Mutating a nanobody against a bacterial plasmid stabilization protein

The nanobody covers a surface on a bacterial plasmid stabilization system protein where a helix bearing aromatic side chains meets short strands and loops that mix hydrophobic and basic residues.

Target sequence: MTFKDVYILKDAVNDLEDGKIFYDQQELGVGDYFWDSVLADMESLMIHAGIHKKSNALHQMLAKRFPYVIYYEIKNDIVYVVAVLPMRRNPVWIIKKLEERS

Starting nanobody: QVQLVESGGGSVQAGGSLRLSCAASGVTGRIAEMGWFRQAPGKQREFVAAIIWGPGHAYYADSVKGRFTITRDNAKNTMYLQMDSLKPEDTAVYYCNAIIYESDDDYSQYWGQGTQVTVSS

Structure prediction before any mutation:
Amino acid sequence: MTFKDVYILKDAVNDLEDGKIFYDQQELGVGDYFWDSVLADMESLMIHAGIHKKSNALHQMLAKRFPYVIYYEIKNDIVYVVAVLPMRRNPVWIIKKLEERS
Amino acid sequence: QVQLVESGGGSVQAGGSLRLSCAASGVTGRIAEMGWFRQAPGKQREFVAAIIWGPGHAYYADSVKGRFTITRDNAKNTMYLQMDSLKPEDTAVYYCNAIIYESDDDYSQYWGQGTQVTVSS
Repeated sequence: MTFKDVYILKDAVNDLEDGKIFYDQQELGVGDYFWDSVLADMESLMIHAGIHKKSNALHQMLAKRFPYVIYYEIKNDIVYVVAVLPMRRNPVWIIKKLEERS
Repeated sequence: QVQLVESGGGSVQAGGSLRLSCAASGVTGRIAEMGWFRQAPGKQREFVAAIIWGPGHAYYADSVKGRFTITRDNAKNTMYLQMDSLKPEDTAVYYCNAIIYESDDDYSQYWGQGTQVTVSS
């Protein structure tokens, strides 16, 4: 089963930019690798969306190479990536962040 | 089950060096990230350094940048923290932490028991 498209919402693009800046501050070039790796993970949602566990009305896919969670929803066979947030963040902070975006 | 065993702690004089190790055993999933945290008496546990397991990229708290180096041996599921130019402020119990993928949509965090590092002036 495949989906029509995967859209990355504005807030999720901002999350990716924040991660890119964070990793580039540690070592120049790592931010690009982070960005490319997470985008490749999102491309897999064309085939695999909907199989991941769901919490707070969002599905959660784990990034393969970076310790981040990709939060997405499905509407009319289209995948919408709502957030890309680090695993080490406080769970209360994560919940608040996701609620602000609904 | 997953166990994290720290080693290499001890006492040194200021300006000295120590090397910590943390070996992860019982891992059936994939390691996402391993890191070091520390807790000094009367203070909250604080982040020190971490290494993202697949790509091997490290990141550090500002207070240790340039003095501490984290590395990993992927084949042994072991990470290391080289601590140079140690200061009395680095005195703390150092805890190993691991984030492990349990499945495609689940992960768990694990902690070691800690190893004491004491830096005297």

All structures and binding effects described here are predicted by computation, not measured. Numbering runs sequentially along each chain and follows no antibody scheme. Each mutant is made from the reference, the best design so far, and compared with it.

1. Problem: Binder Pro55, in CDR2, rests against target Tyr33. What does P55I do? Solution: The calculation favors it, and it becomes the reference. Ile55 keeps target Tyr33 and adds Phe66, while binder His57 gains target Tyr23. The branched hydrocarbon probably fills this aromatic patch better than proline's compact ring.

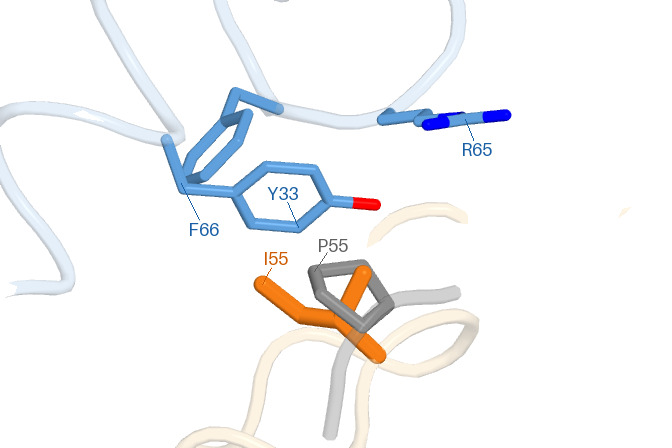
P55I beside target Tyr33, Arg65 and Phe66, with the old side chain gray, the new one orange and target residues blue. The close-ups each come from a single predicted structure, whose polar contacts are dashed; the text follows the consensus of the predictions, so the two can differ.

2. Problem: In CDR3, binder Ile99 lies against target Met87 and Arg88. How does I99E fare? Solution: It is a poorer predicted binder. Glu99 keeps both neighbors, and it and binder Tyr107 and Gln109 add hydrogen bonds to the target backbone there. These apparently cannot repay the cost of partly burying a charge.

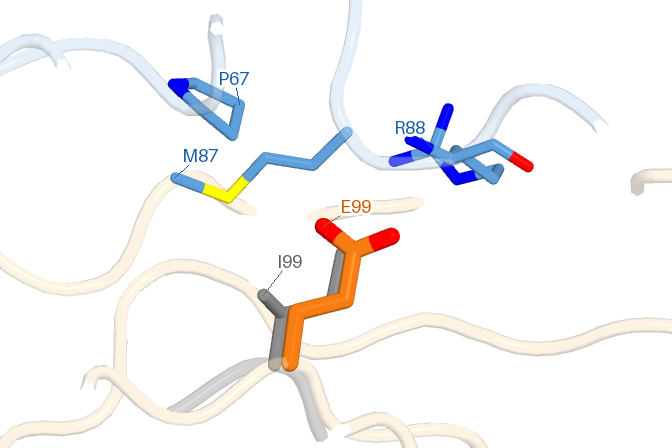
I99E with target Pro67, Met87 and Arg88.

3. Problem: Binder Gly35, in CDR1, only grazes target Arg88. What follows from G35N? Solution: A predicted loss. Asn35 finds no lasting partner, and binder Glu33, Phe37 and Asn97 lose their contacts with target Arg88, though others form elsewhere. The added side chain may crowd the space the arginine occupies.

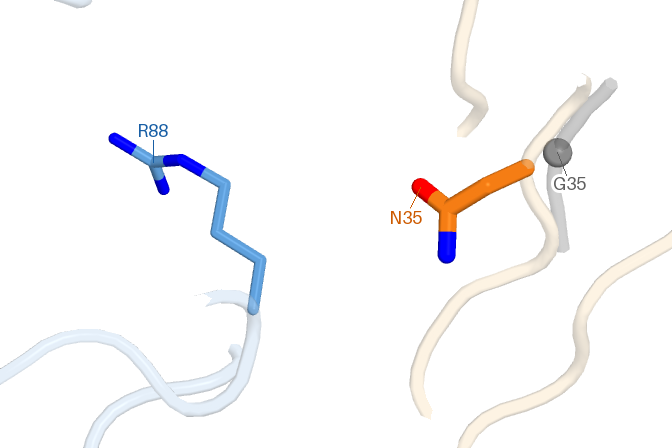
G35N with target Arg88.

4. Problem: Binder Tyr101, in CDR3, touches target Leu62 and Met87 and hydrogen-bonds to the Ala63 backbone. What is the effect of Y101E? Solution: This mutant is a better predicted binder and the new reference. Glu101 retains only target Leu62, while binder Asp105 gains a backbone hydrogen bond to target Gln60 and binder Asp106 settles against target Lys53. Removing the bulky ring may let the loop sit better.

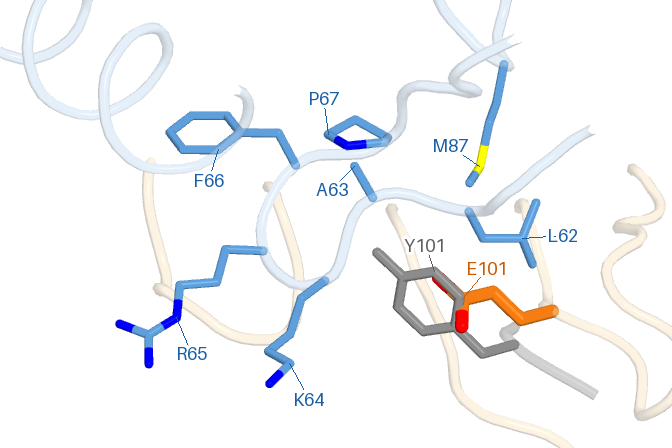
Y101E with target Leu62, Ala63, Phe66 and Met87.

5. Problem: Binder Ile55 contacts target Tyr33 and Phe66. With Glu101 present, what does the reversion I55P do? Solution: The predicted loss is large, and the nanobody can no longer be placed reliably. The benefit of Glu101 seems to depend on isoleucine anchoring CDR2.

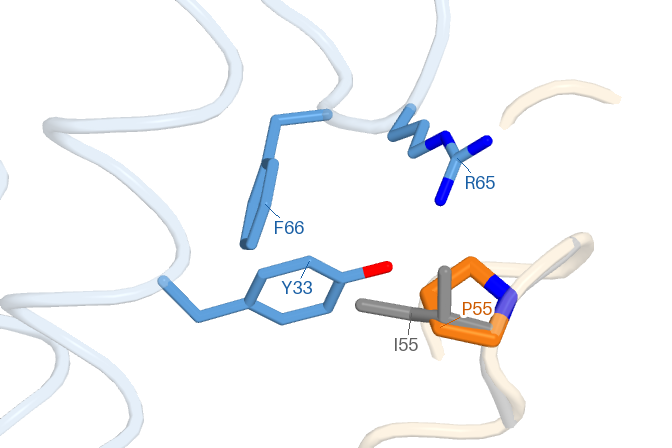
I55P laid onto the earlier design's pose, with target Tyr33, Arg65 and Phe66.

6. Problem: Binder Tyr107, in CDR3, leans on target Val69 and Met87. How does Y107L compare? Solution: The calculation strongly disfavors it and finds no dependable binding arrangement. Leucine is hydrophobic but shorter and not flat, so this site probably needs more than a greasy side chain.

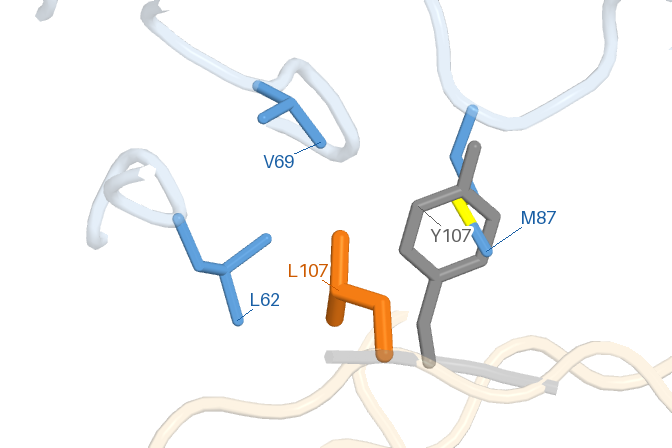
Y107L with target Leu62, Val69 and Met87.

7. Problem: Binder Glu33, in CDR1, touches target Pro67 and forms a salt bridge with Arg88. What comes of E33P? Solution: It is a far poorer predicted binder, with an uncertain position on the target. Proline removes the charge, but it also restricts the backbone and lacks an amide hydrogen, so it may distort the nanobody itself.

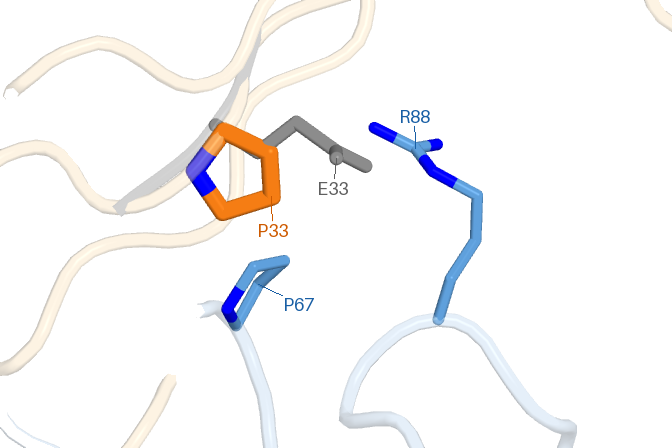
E33P laid onto the earlier design's pose, with target Pro67 and Arg88.

8. Problem: Binder Ala32, in CDR1, brushes target Pro67 and Met87. What does A32L bring? Solution: The calculation disfavors it. Leu32 reaches target Met87 and binder Ile55 gains target Arg65, so the contacts do not explain the result. The extra bulk may strain the loop.

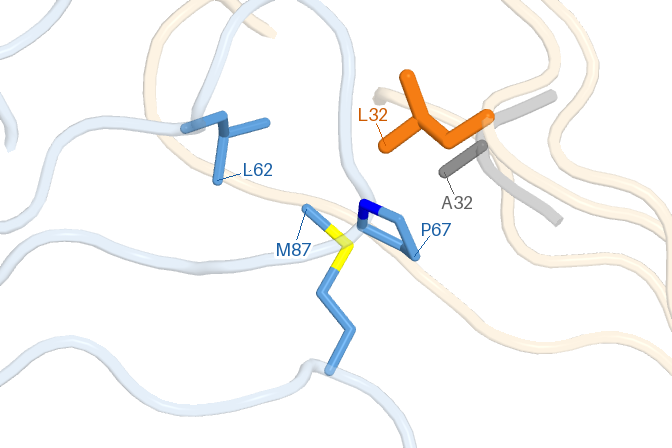
A32L with target Leu62, Pro67 and Met87.

9. Problem: Binder Glu101 sits against target Leu62. How does E101G fare? Solution: Predicted binding is about unchanged, and the reference stays. Gly101 scarcely reaches the leucine, but binder Asp104 and Arg30 gain hydrogen bonds to the backbone of target Leu62 and Ala63, respectively. This suggests the earlier gain owed more to removing tyrosine than to adding a charge.

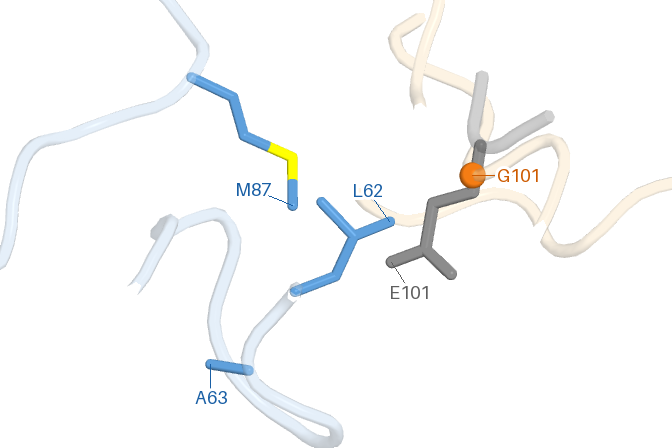
E101G with target Leu62, Ala63 and Met87.

10. Problem: Binder Gly54, in CDR2, has no regular contact with the target. What happens with G54E? Solution: The result is a predicted loss. Glu54 forms a salt bridge with target Arg65, while binder Tyr60 loses its backbone hydrogen bond to target Gln26. An exposed ion pair is often worth little, and this turn may need glycine's flexibility.

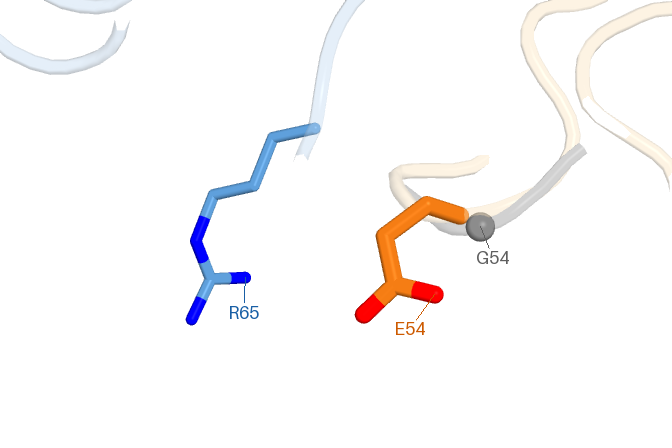
G54E with target Arg65.

11. Problem: Binder Tyr107 covers target Val69 and Met87. What does Y107Q do? Solution: Predicted binding falls sharply. Gln107 touches target Leu62 and Met87 but misses Val69, and binder Asp105 loses its hydrogen bond to target Gln60. A flexible polar chain is probably a poor cover for this hydrophobic patch.

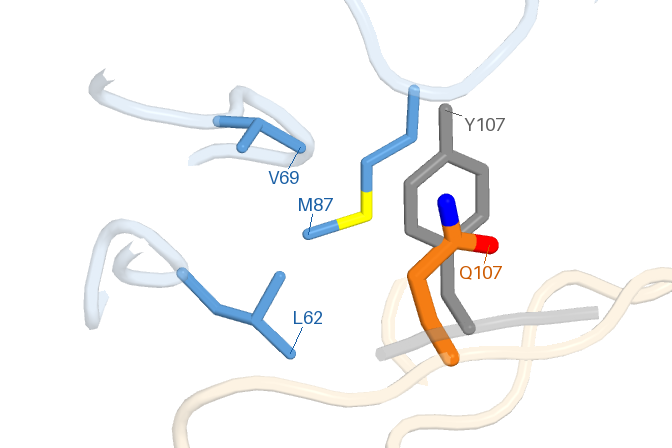
Y107Q with target Leu62, Val69 and Met87.

12. Problem: Binder Ile52, in CDR2, nestles among target Tyr23, Phe66 and Pro67. How does its isomer do in I52L? Solution: The mutant is strongly disfavored by the calculation, which cannot settle on a complex. Only the branch point moves, so the site appears to demand a precise shape.

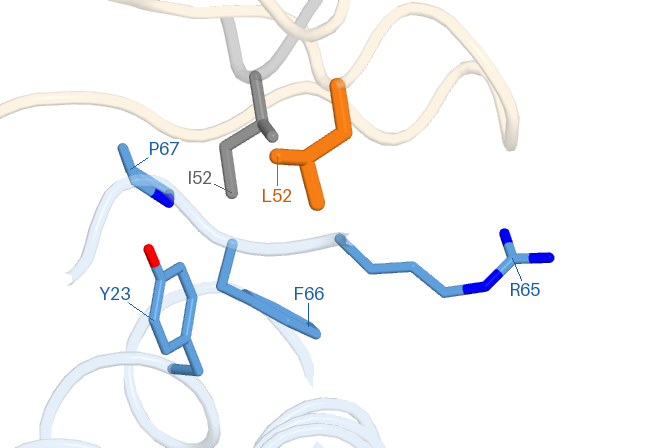
I52L with target Tyr23, Arg65, Phe66 and Pro67.

13. Problem: What if Y107R puts a long, charged side chain where binder Tyr107 meets target Val69 and Met87? Solution: It gives a large predicted loss. Arg107 touches both and Leu62 as well, but binder Asp105 again loses its hydrogen bond to target Gln60. Taken with leucine and glutamine, this suggests that reach cannot replace the rigid aromatic ring.

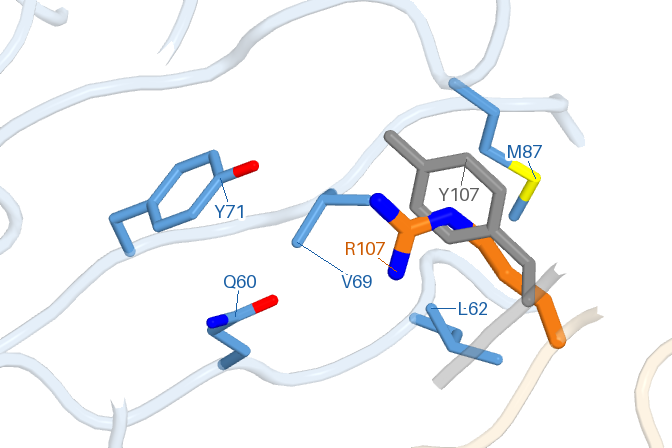
Y107R with target Gln60, Leu62, Val69, Tyr71 and Met87.

14. Problem: Binder Ile55 lies between target Tyr33 and Phe66, near Arg65. What is the effect of I55E? Solution: This is a much poorer predicted binder, with no trustworthy placement. Despite the nearby arginine, a carboxylate probably suits the aromatic patch poorly.

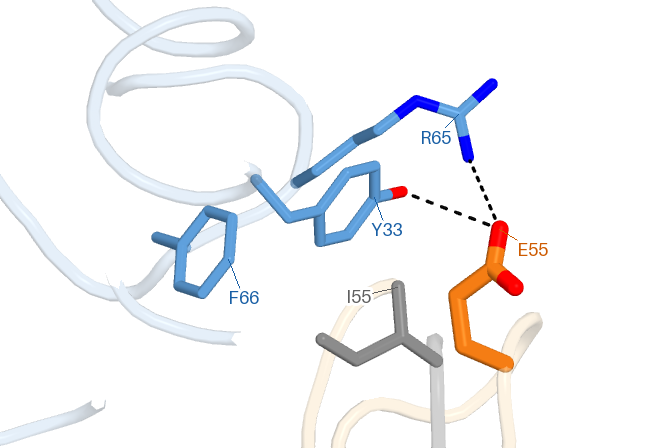
I55E with target Tyr33, Arg65 and Phe66.

15. Problem: Binder Ile99 presses against target Met87 and Arg88. How does I99Q compare? Solution: It is disfavored by the calculation. Gln99 keeps both contacts, but target Arg88 leaves binder Glu33, Phe37 and Asn97 and hydrogen-bonds to binder Tyr59. Since glutamate also lost ground, the position seems to prefer a hydrophobic side chain to a polar one, charged or not.

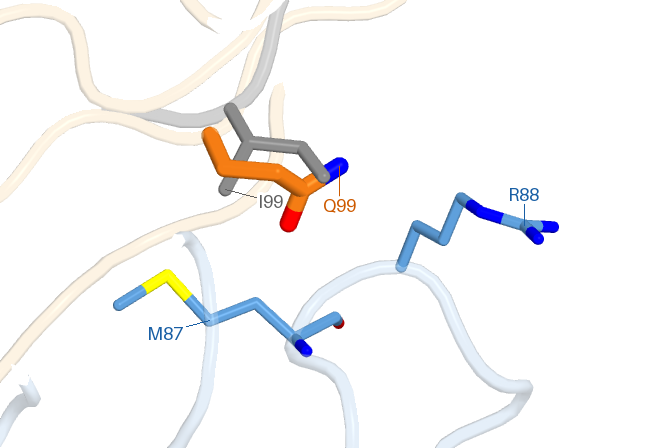
I99Q with target Met87 and Arg88.

16. Problem: Binder Asn97, in CDR3, hydrogen-bonds to target Arg88. What follows from N97S? Solution: The calculation sees little difference, and the reference is kept. Ser97 has no persistent contact, and binder Glu33 and Phe37 also lose target Arg88. This network therefore looks dispensable, and its disruption alone is unlikely to explain the earlier predicted losses.

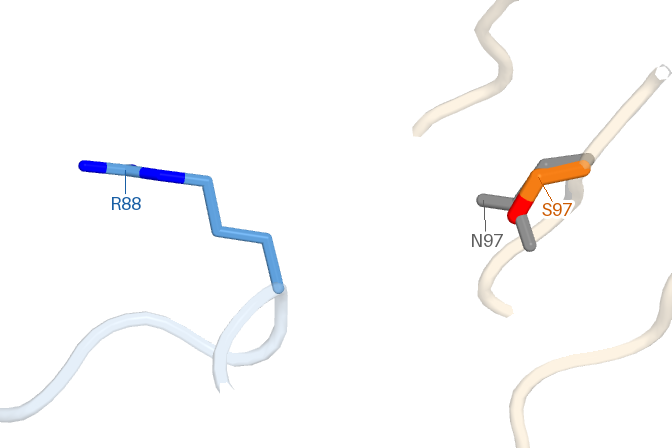
N97S with target Arg88.

17. Problem: Binder His57, in CDR2, touches target Tyr23, Glu27 and Val30. What does H57F do? Solution: It brings a predicted gain and becomes the reference. Phe57 keeps those neighbors and adds target Gln26. Binder Asp106 gains a hydrogen bond to target Gln60, while binder Tyr60 loses its bond to target Gln26. The larger, nonpolar ring probably covers the end of the helix better.

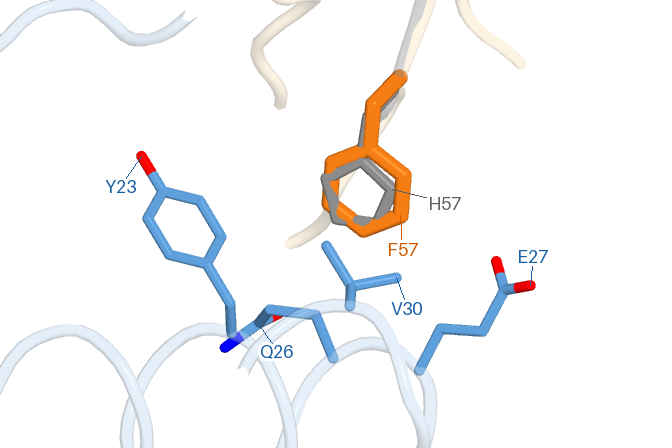
H57F with target Tyr23, Gln26, Glu27 and Val30.

18. Problem: Binder Ile55 now contacts target Tyr33, Arg65 and Phe66. With Phe57 present, how does I55P fare? Solution: It is a poorer predicted binder. Pro55 only skims target Tyr33 and Arg65 and misses Phe66, and binder Asp106 loses its hydrogen bond to target Gln60. The loss is milder than before, perhaps because Phe57 helps hold CDR2 in place.

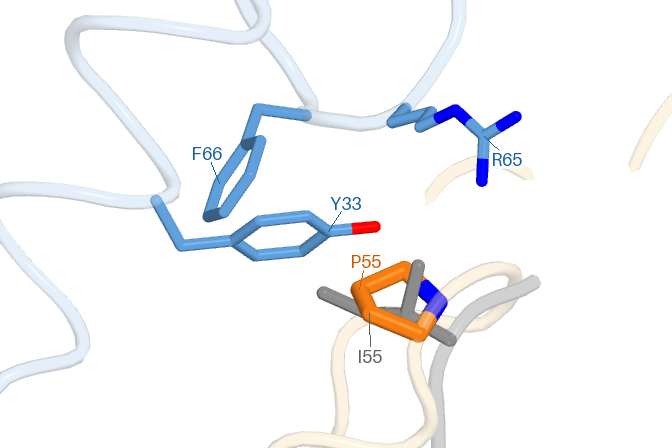
I55P with target Tyr33, Arg65 and Phe66.

The best design overall is P55I/H57F/Y101E. It is a far better predicted binder than the starting nanobody, and its interface is modelled with confidence.

Final nanobody: QVQLVESGGGSVQAGGSLRLSCAASGVTGRIAEMGWFRQAPGKQREFVAAIIWGIGFAYYADSVKGRFTITRDNAKNTMYLQMDSLKPEDTAVYYCNAIIEESDDDYSQYWGQGTQVTVSS

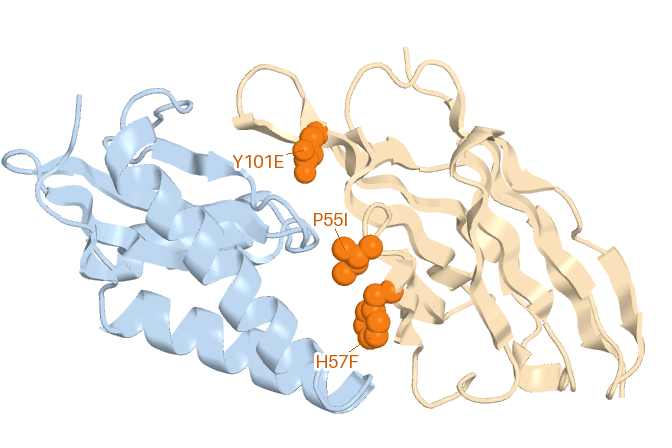
The final complex, with the target pale blue, the binder pale orange and the side chains that differ from the start as orange spheres.

The predictions favor well-fitted hydrophobic side chains over added polar bonds. In the binder's CDR2, they favor isoleucine at 52 and 55 against target Tyr23, Tyr33, Phe66 and Pro67, and phenylalanine at 57 against the end of the helix. In CDR3, they favor isoleucine at 99 and the tyrosine ring at 107 around target Met87. Binder position 101 does as well with glycine as with glutamate, which outdoes tyrosine when Ile55 is present, and 97 accepts asparagine or serine. Binder Asp105 and Asp106 complement target Lys53, though neither was mutated. The calculation disfavors polar replacements at binder positions 55, 99 and 107, proline at 33 or 55, leucine at 52 or 107, and the larger side chains tried at Ala32, Gly35 and Gly54.